User: My target is an HTH cro/C1-type domain-containing protein from Pseudohongiella: MAIANMKRAALSATEREDFLRQQLLQTLTGRISEGELLRRLRKGILGLNQSEFAKIAGIARRSLSDLENDRGPATSATLNAAFGIFGIRLGLLPMNAELTKLLFSDFQAEEELPYQIRRFKEAKQGAVRAS

My starting antibody Fv is: VH: QVQLQQSGAELMKPGASVKISCKATGYKFAIFYMEWVKQRPGHGLEWIGEILPLTGNTHYNEKFKGKATFTADKSSNTAYMQLSSLTSEDSAVYYCARSGLFLSPEDDYWGQGTSVTVSS VL: DIKMTQSPSSMYASLGERVTITCKASQDISNYLNWFQQKPGKSPKTLIYRTSKLLDGVPSRFSGSGSGQDYSLTISSLEYEDMGIYYCLQMYKDPWTFGSGTKLEIK

Here is the predicted structure of the unmutated complex.
């Protein structure tokens, strides 16, 4: 076998999931912006530059740059297109931290959660072929 | 909807190389990992490794480094695994299987398997 | 590598019987364990992910449990279609490793 170009080890599946959870927590607690979250996921999970990522997400590179640098309001379509690559979509959370904690407690007990997550994933998979 | 179609059975001589294909339809090929798994009768299943077609990034089970080489062609939505320096121990059914960027099993689909037989 | 010790290697059971298959990991795998079913001549099919989560379309008679190093798959009431080989898989660390399999046959 000819010697292939050796790259540094990319994150394993478990490491990617841990990374995502850690970054999401920082976003939810206000330590980083949504734009910084997206930049970290693009670089840390995929290792893509902005042009490459924008092409995959189906958005303009300028829109991605504005989003990542917290410049101006982003449309919900742009947010969902970019974060959808990582299985994340725009959602509503309470501003009140105690209510949010109560909802997460209810969330863990809710038997219907797998159904709603499944519907979102089915729509994402279908969009690749249907569009 | 999601389908992984593998190339047909291969009968090989010791020392040869073989390239197995796995053609994907029904999803964004580039952003899902393609896993490769070996199954020998009586030896169960072994994970060979994975490739992310978008970046070409690979993870190999150390046991298969030098034996298996993964590539992917985004234009044809096809992943490949090449096995080199074949021996009778390489006789097996080989599967491709899709997995997501994260540990999300509803994204998991398997190809039908490709039988490789190495005469010794 | 994380070694997965699966037992039993094979078993016979009657229709309607409760069946339990176990996997023990050589270290804590933090619930990163999947269960697969493989019927003769077919590709493996994922039944359960992350220890206890059933995939859509998997009958509710299947359940998974465990934590740390010890995991189990249970079929509450065995049916003919459940015959096959069952494998566990840890996905906690590379390389991902499978259990040796449990062949389930019906009397």

Where do they meet?

Reply: Every structure and outcome here is computed, not measured. With each chain numbered sequentially, heavy-chain CDR-H3 lies against the target's helical residues A13, T14, R16, E17, L20, I45, L46 and F86. CDR-H2 reaches target A10, L46, L48 and I56, while the light chain meets target T14 and E17.

User: Imagine only light-chain M91T changes. How does affinity compare?

Reply: Predicted affinity is comparable, so methionine stays. Both side chains leave this CDR-L3 residue hydrogen-bonded to target T14 through its backbone, which probably explains the tolerance.

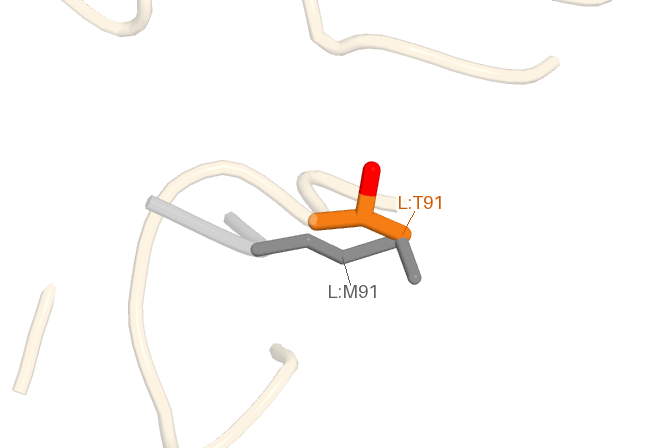
Light-chain M91T, with no target residue near enough to draw; close-ups show old side chains gray, new ones orange and target residues blue. In every panel, a dashed line is a polar contact in that particular model; the discussion ignores those that don't recur across predictions.

User: If I make heavy-chain P105Q, does binding suffer?

Reply: No, predicted binding improves, and Q105 enters the working design. The CDR-H3 proline has no steady contact, and glutamine only grazes target F86 and G87. However, the pose shifts, and heavy-chain L103 and S104 gain backbone hydrogen bonds to target E17. Removing proline's rigid ring may let the loop settle there.

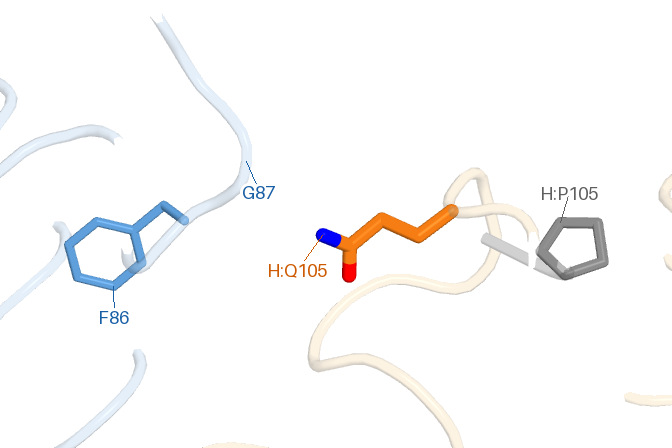
Heavy-chain P105Q beside target F86 and G87, with the old binder overlaid on the new pose.

User: Could heavy-chain T55N weaken the interaction?

Reply: That is unlikely; predicted binding stays similar, and the substitution is not kept at this step. In CDR-H2, threonine brushes target L46, whereas asparagine hydrogen-bonds to its backbone. Heavy-chain N57 also gains packing on target A10, yet these contacts bring no clear benefit.

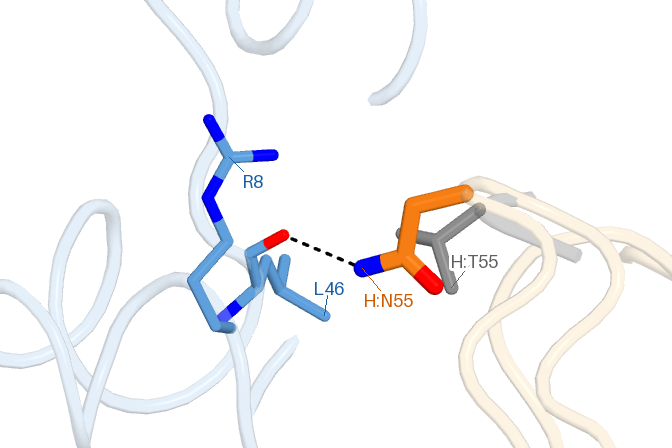
Heavy-chain T55N with target R8 and L46.

User: Should I expect heavy-chain L54V to leave binding intact, or change it?

Reply: Expect a change for the better, and V54 is kept. The shorter CDR-H2 side chain gives up target L46 but still packs on L48 and I56. Heavy-chain I31 gains packing on target I56, and light-chain Y32 gains a hydrogen bond to target E17 as heavy-chain L103 loses its own. A compact hydrophobe may seat the neighbouring loops better.

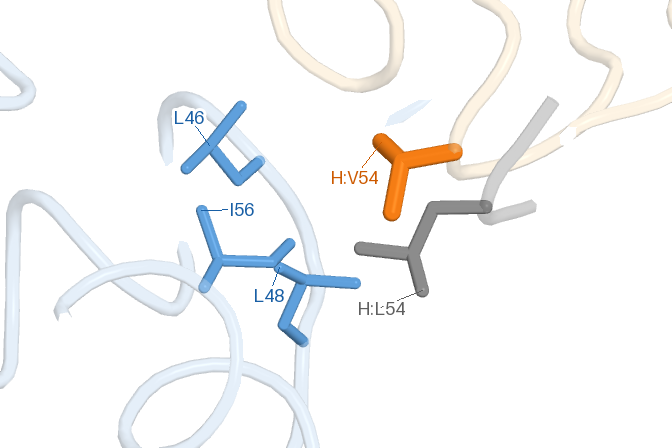
Heavy-chain L54V with target L46, L48 and I56.

User: Imagine heavy-chain T55N on this working design. How does affinity compare?

Reply: Predicted affinity is higher, so N55 is adopted. A glancing contact again becomes a hydrogen bond to the backbone of target L46, but now the pose shifts and light-chain Y32 loses its bond to target E17. The same bond brings no gain beside heavy-chain L54, so its value may depend on the smaller valine next door.

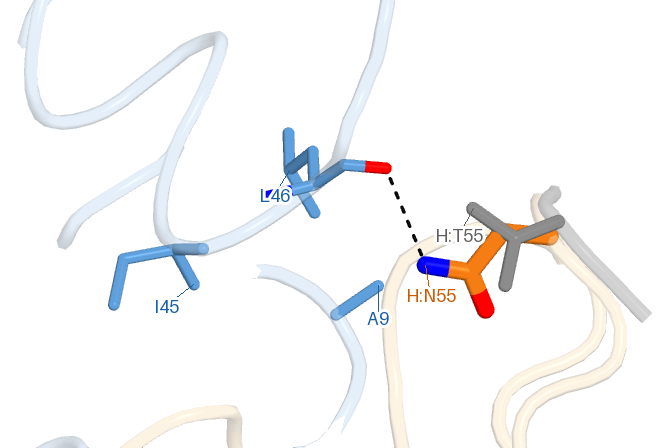
Heavy-chain T55N with target A9, I45 and L46.

User: If I make heavy-chain D108G, does binding suffer?

Reply: No, it is predicted to hold steady, and aspartate stays. Neither residue makes steady target contact from this CDR-H3 position. Heavy-chain F102 adds packing on target E17, without apparent benefit.

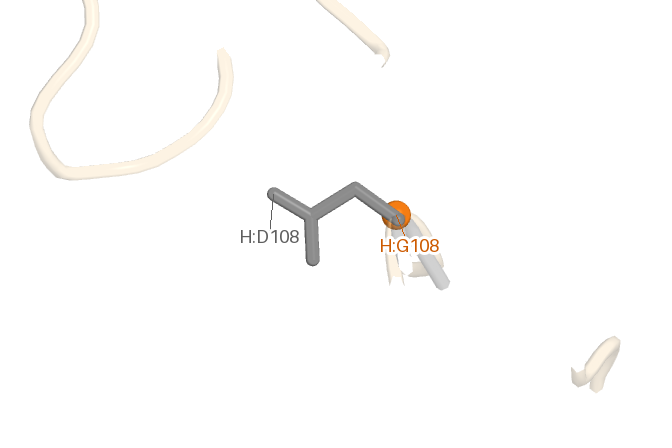
Heavy-chain D108G, with no target residue close enough to draw.

User: Could heavy-chain L52D, N55D and D107E, together with light-chain R50S, weaken the interaction?

Reply: Yes, predicted binding is far weaker, and the set is dropped. No reliable pose emerges, so the new contacts are unknown. In the working design, heavy-chain L52 grazes target I45 and L46, N55 bonds to the L46 backbone, and D107 has no steady contact. Light-chain R50 in CDR-L2 forms a salt bridge with target E17, though it sits near the like-charged R21. Two carboxylates beside a hydrophobic patch could be costly, as could losing that bridge, but no substitution is isolated.

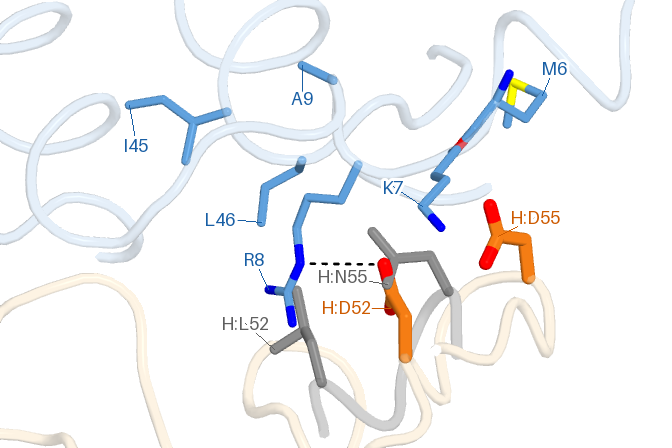
Heavy-chain N55D and L52D with target M6, K7, R8, A9, I45 and L46.

User: Should I expect heavy-chain K28N to leave binding intact, or change it?

Reply: Expect it to stay intact, with lysine retained for now. This CDR-H1 lysine bonds to the backbone of target I56 and packs on S131; the shorter asparagine only skims I56. As the pose shifts, heavy-chain I31 and L101 lose packing on target I56 and F86, respectively. Heavy-chain H59 gains packing on target A10 and light-chain Y32 bonds to target E17, perhaps compensating.

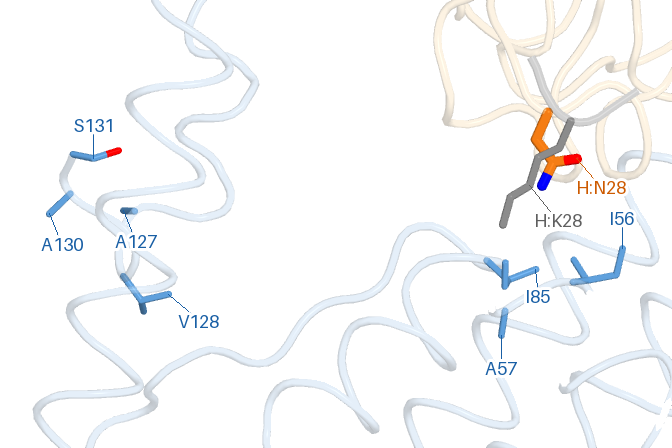
Heavy-chain K28N with target residues including I56, A57, I85 and S131.

User: Imagine only heavy-chain F102A changes. How does affinity compare?

Reply: Predicted affinity is far lower, so phenylalanine stays. Its CDR-H3 ring packs against target R16, L20, I45 and F86, whereas alanine scarcely reaches E17 and L20. The pose shifts, bringing heavy-chain H59 onto target A10 and light-chain W96 onto target A13, but these contacts apparently cannot replace a large ring filling a mostly hydrophobic site.

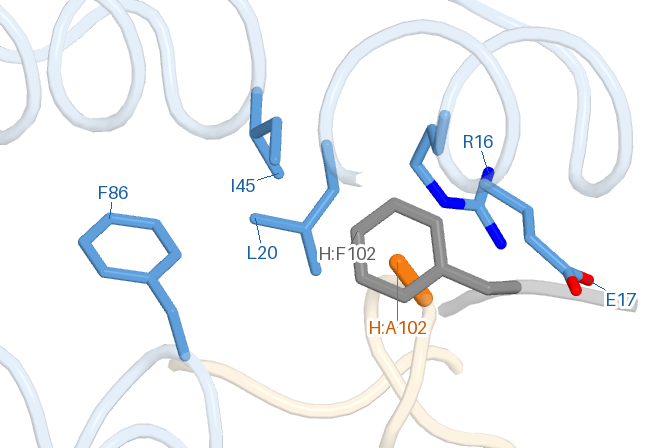
Heavy-chain F102A with target R16, E17, L20, I45 and F86.

User: If I make light-chain M91L, does binding suffer?

Reply: No, predicted binding holds steady despite a shifted pose, and the working design is unchanged. Methionine now only grazes target T14, as does leucine. As with threonine, side-chain identity seems to matter little here.

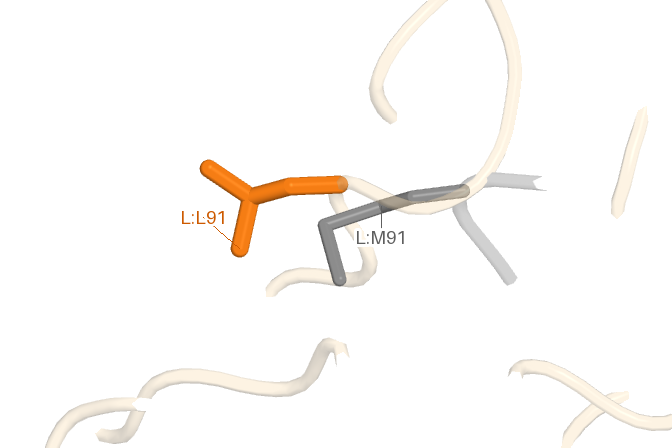
Light-chain M91L, with no target residue within drawing range.

User: Could heavy-chain G100T weaken the interaction?

Reply: Probably not; modelled binding stays similar, and glycine remains. Both residues lightly touch target R16 from CDR-H3, and light-chain Y32 gains a hydrogen bond to target E17. There seems to be room for a small side chain, but no reward.

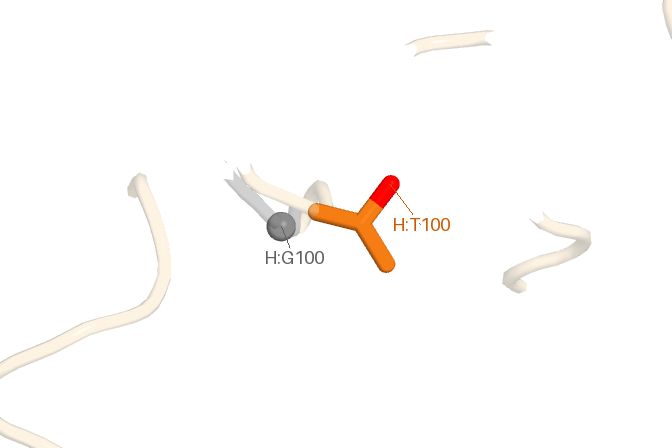
Heavy-chain G100T, with no target residue near enough to show.

User: Should I expect light-chain D56N to leave binding intact, or change it?

Reply: The prediction leaves it intact, so D56 stays. This CDR-L2 aspartate rests against target K121, while neutral asparagine has no steady contact. That suggests the contact contributes little, despite the opposite charges.

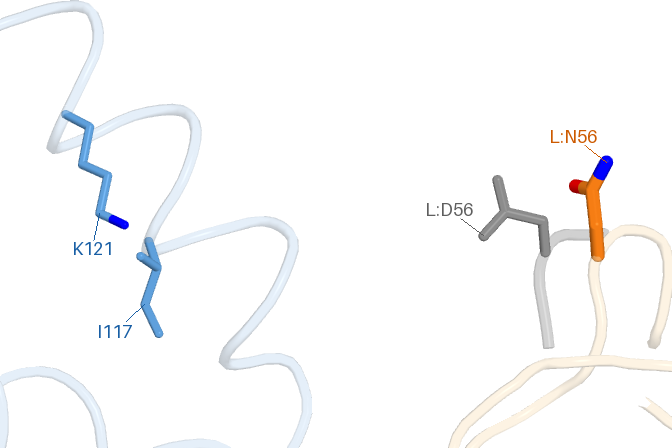
Light-chain D56N with target I117 and K121.

User: Imagine light-chain D56P instead. How does affinity compare?

Reply: Predicted affinity is roughly unchanged, and proline is not adopted. The contact with target K121 disappears again, while the pose shifts and heavy-chain H59 packs on target A10. This reinforces the impression that the aspartate is dispensable.

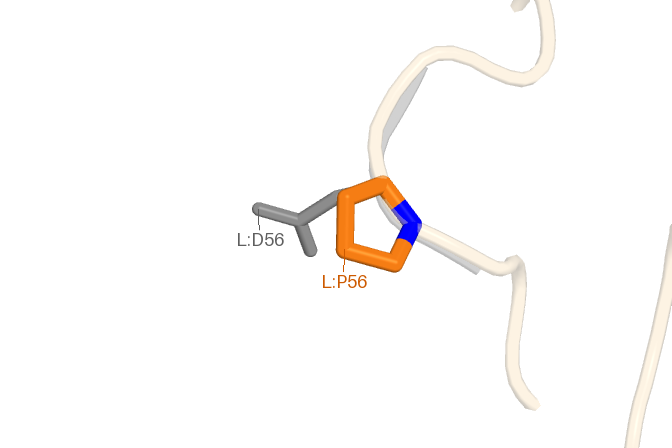
Light-chain D56P, with the old binder overlaid on the new pose and no target residue close enough to draw.

User: If I combine heavy-chain K28N, L103I and E106P with light-chain D94N, does binding suffer?

Reply: No, predicted binding improves, and all four enter the working design. In CDR-H3, heavy-chain I103 keeps leucine's packing on target A13 and T14, adding packing and a backbone hydrogen bond to E17. Heavy-chain N28 again trades lysine's contacts for a brush with target I56. Heavy-chain position 106 has no steady contact either way, and light-chain position 94 in CDR-L3 still just grazes target S12.

The pose shifts, and heavy-chain F102 gains packing on target E17. Heavy-chain I31 and L101 lose target I56 and F86, respectively, and light-chain R50 loses its salt bridge. A closer CDR-H3 fit around target E17 may explain the gain, but no single substitution can take the credit.

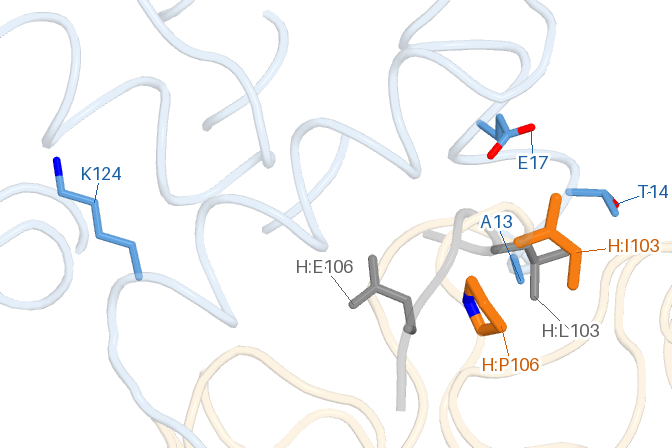
Heavy-chain L103I and E106P with target A13, T14, E17 and K124.

User: Could heavy-chain V54S, N57Q, I103D and Y109T together weaken the interaction?

Reply: Yes, predicted binding is much weaker, and none is kept. Heavy-chain D103 retains packing only on target A13 and puts a negative charge near target E17, to which heavy-chain S104 loses a hydrogen bond. Heavy-chain S54 keeps target L48 and gives up I56, packing on L46 and bonding to its backbone instead. Heavy-chain Q57 still packs on target A10, and position 109 has no steady contact either way.

In the shifted pose, heavy-chain N28 and I31 gain packing on target I56, and I31 also on L46. Charge repulsion and reduced hydrophobic burial plausibly outweigh those gains, though the causes cannot be separated.

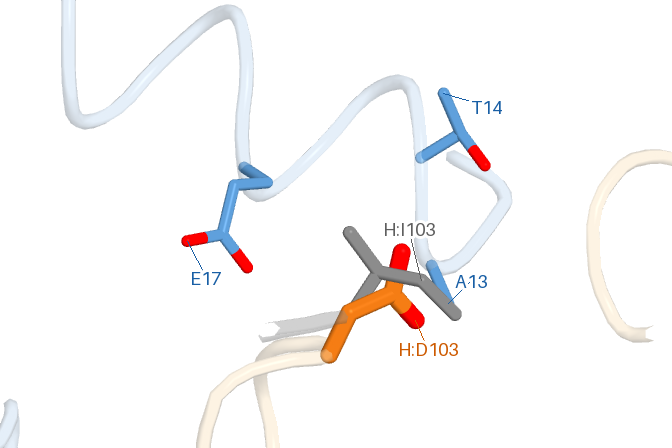
Heavy-chain I103D with target A13, T14 and E17.

User: Should I expect heavy-chain Y109H to leave binding intact, or change it?

Reply: Expect it to stay intact, so tyrosine remains. Neither ring makes steady target contact from this end of CDR-H3. Light-chain M91 regains its backbone hydrogen bond to target T14, with no clear effect.

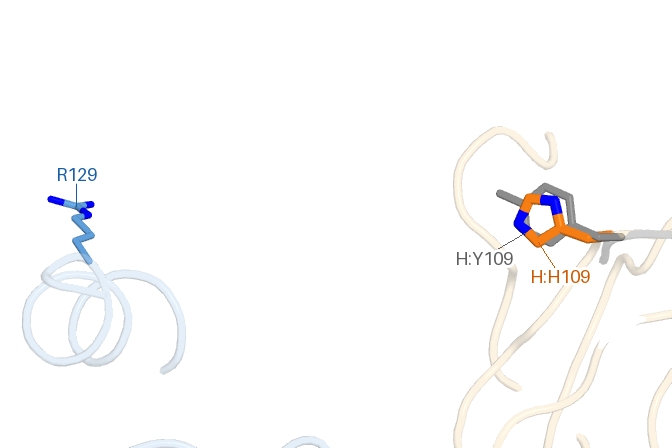
Heavy-chain Y109H with target R129.

User: Which design comes out best, and what does this target want?

Reply: The best carries heavy-chain K28N, L54V, T55N, L103I, P105Q and E106P, plus light-chain D94N. It is predicted to bind far better than the start, with a confidently modelled interface.

Its sequence is: VH: QVQLQQSGAELMKPGASVKISCKATGYNFAIFYMEWVKQRPGHGLEWIGEILPVNGNTHYNEKFKGKATFTADKSSNTAYMQLSSLTSEDSAVYYCARSGLFISQPDDYWGQGTSVTVSS VL: DIKMTQSPSSMYASLGERVTITCKASQDISNYLNWFQQKPGKSPKTLIYRTSKLLDGVPSRFSGSGSGQDYSLTISSLEYEDMGIYYCLQMYKNPWTFGSGTKLEIK

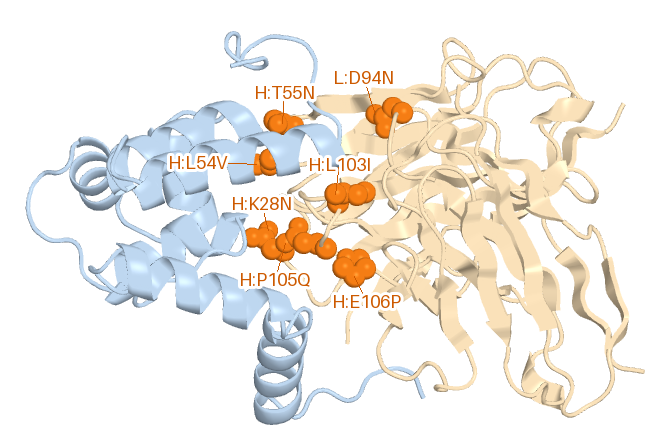
The whole final complex, with the target pale blue, the binder pale orange and side chains differing from the start as orange spheres.

The predictions favor a large hydrophobic ring at heavy-chain 102, against target R16, E17, L20, I45 and F86. Around it, the best design has hydrophobic heavy-chain L101 on target I45 and L46, and I103 on target A13, T14 and E17. Glutamine is preferred over proline at heavy-chain 105, apparently helping positions 103 and 104 bond to target E17. In CDR-H2, the predictions favor compact valine at heavy-chain 54, on target L48 and I56, paired with asparagine at 55 for the L46 backbone.

Heavy-chain Y33 and H59 and light-chain Y92 supply hydrogen bonds to target R16, A10 and T14, respectively, though no substitution probes them. Light-chain 56 and 91 and heavy-chain 100, 108 and 109 tolerate the replacements tried. Above all, the predictions argue against cutting heavy-chain F102 down to alanine. Less certainly, since the evidence comes from combined substitutions, they disfavor acidic side chains facing target E17 or the hydrophobic patch at I45 and L46.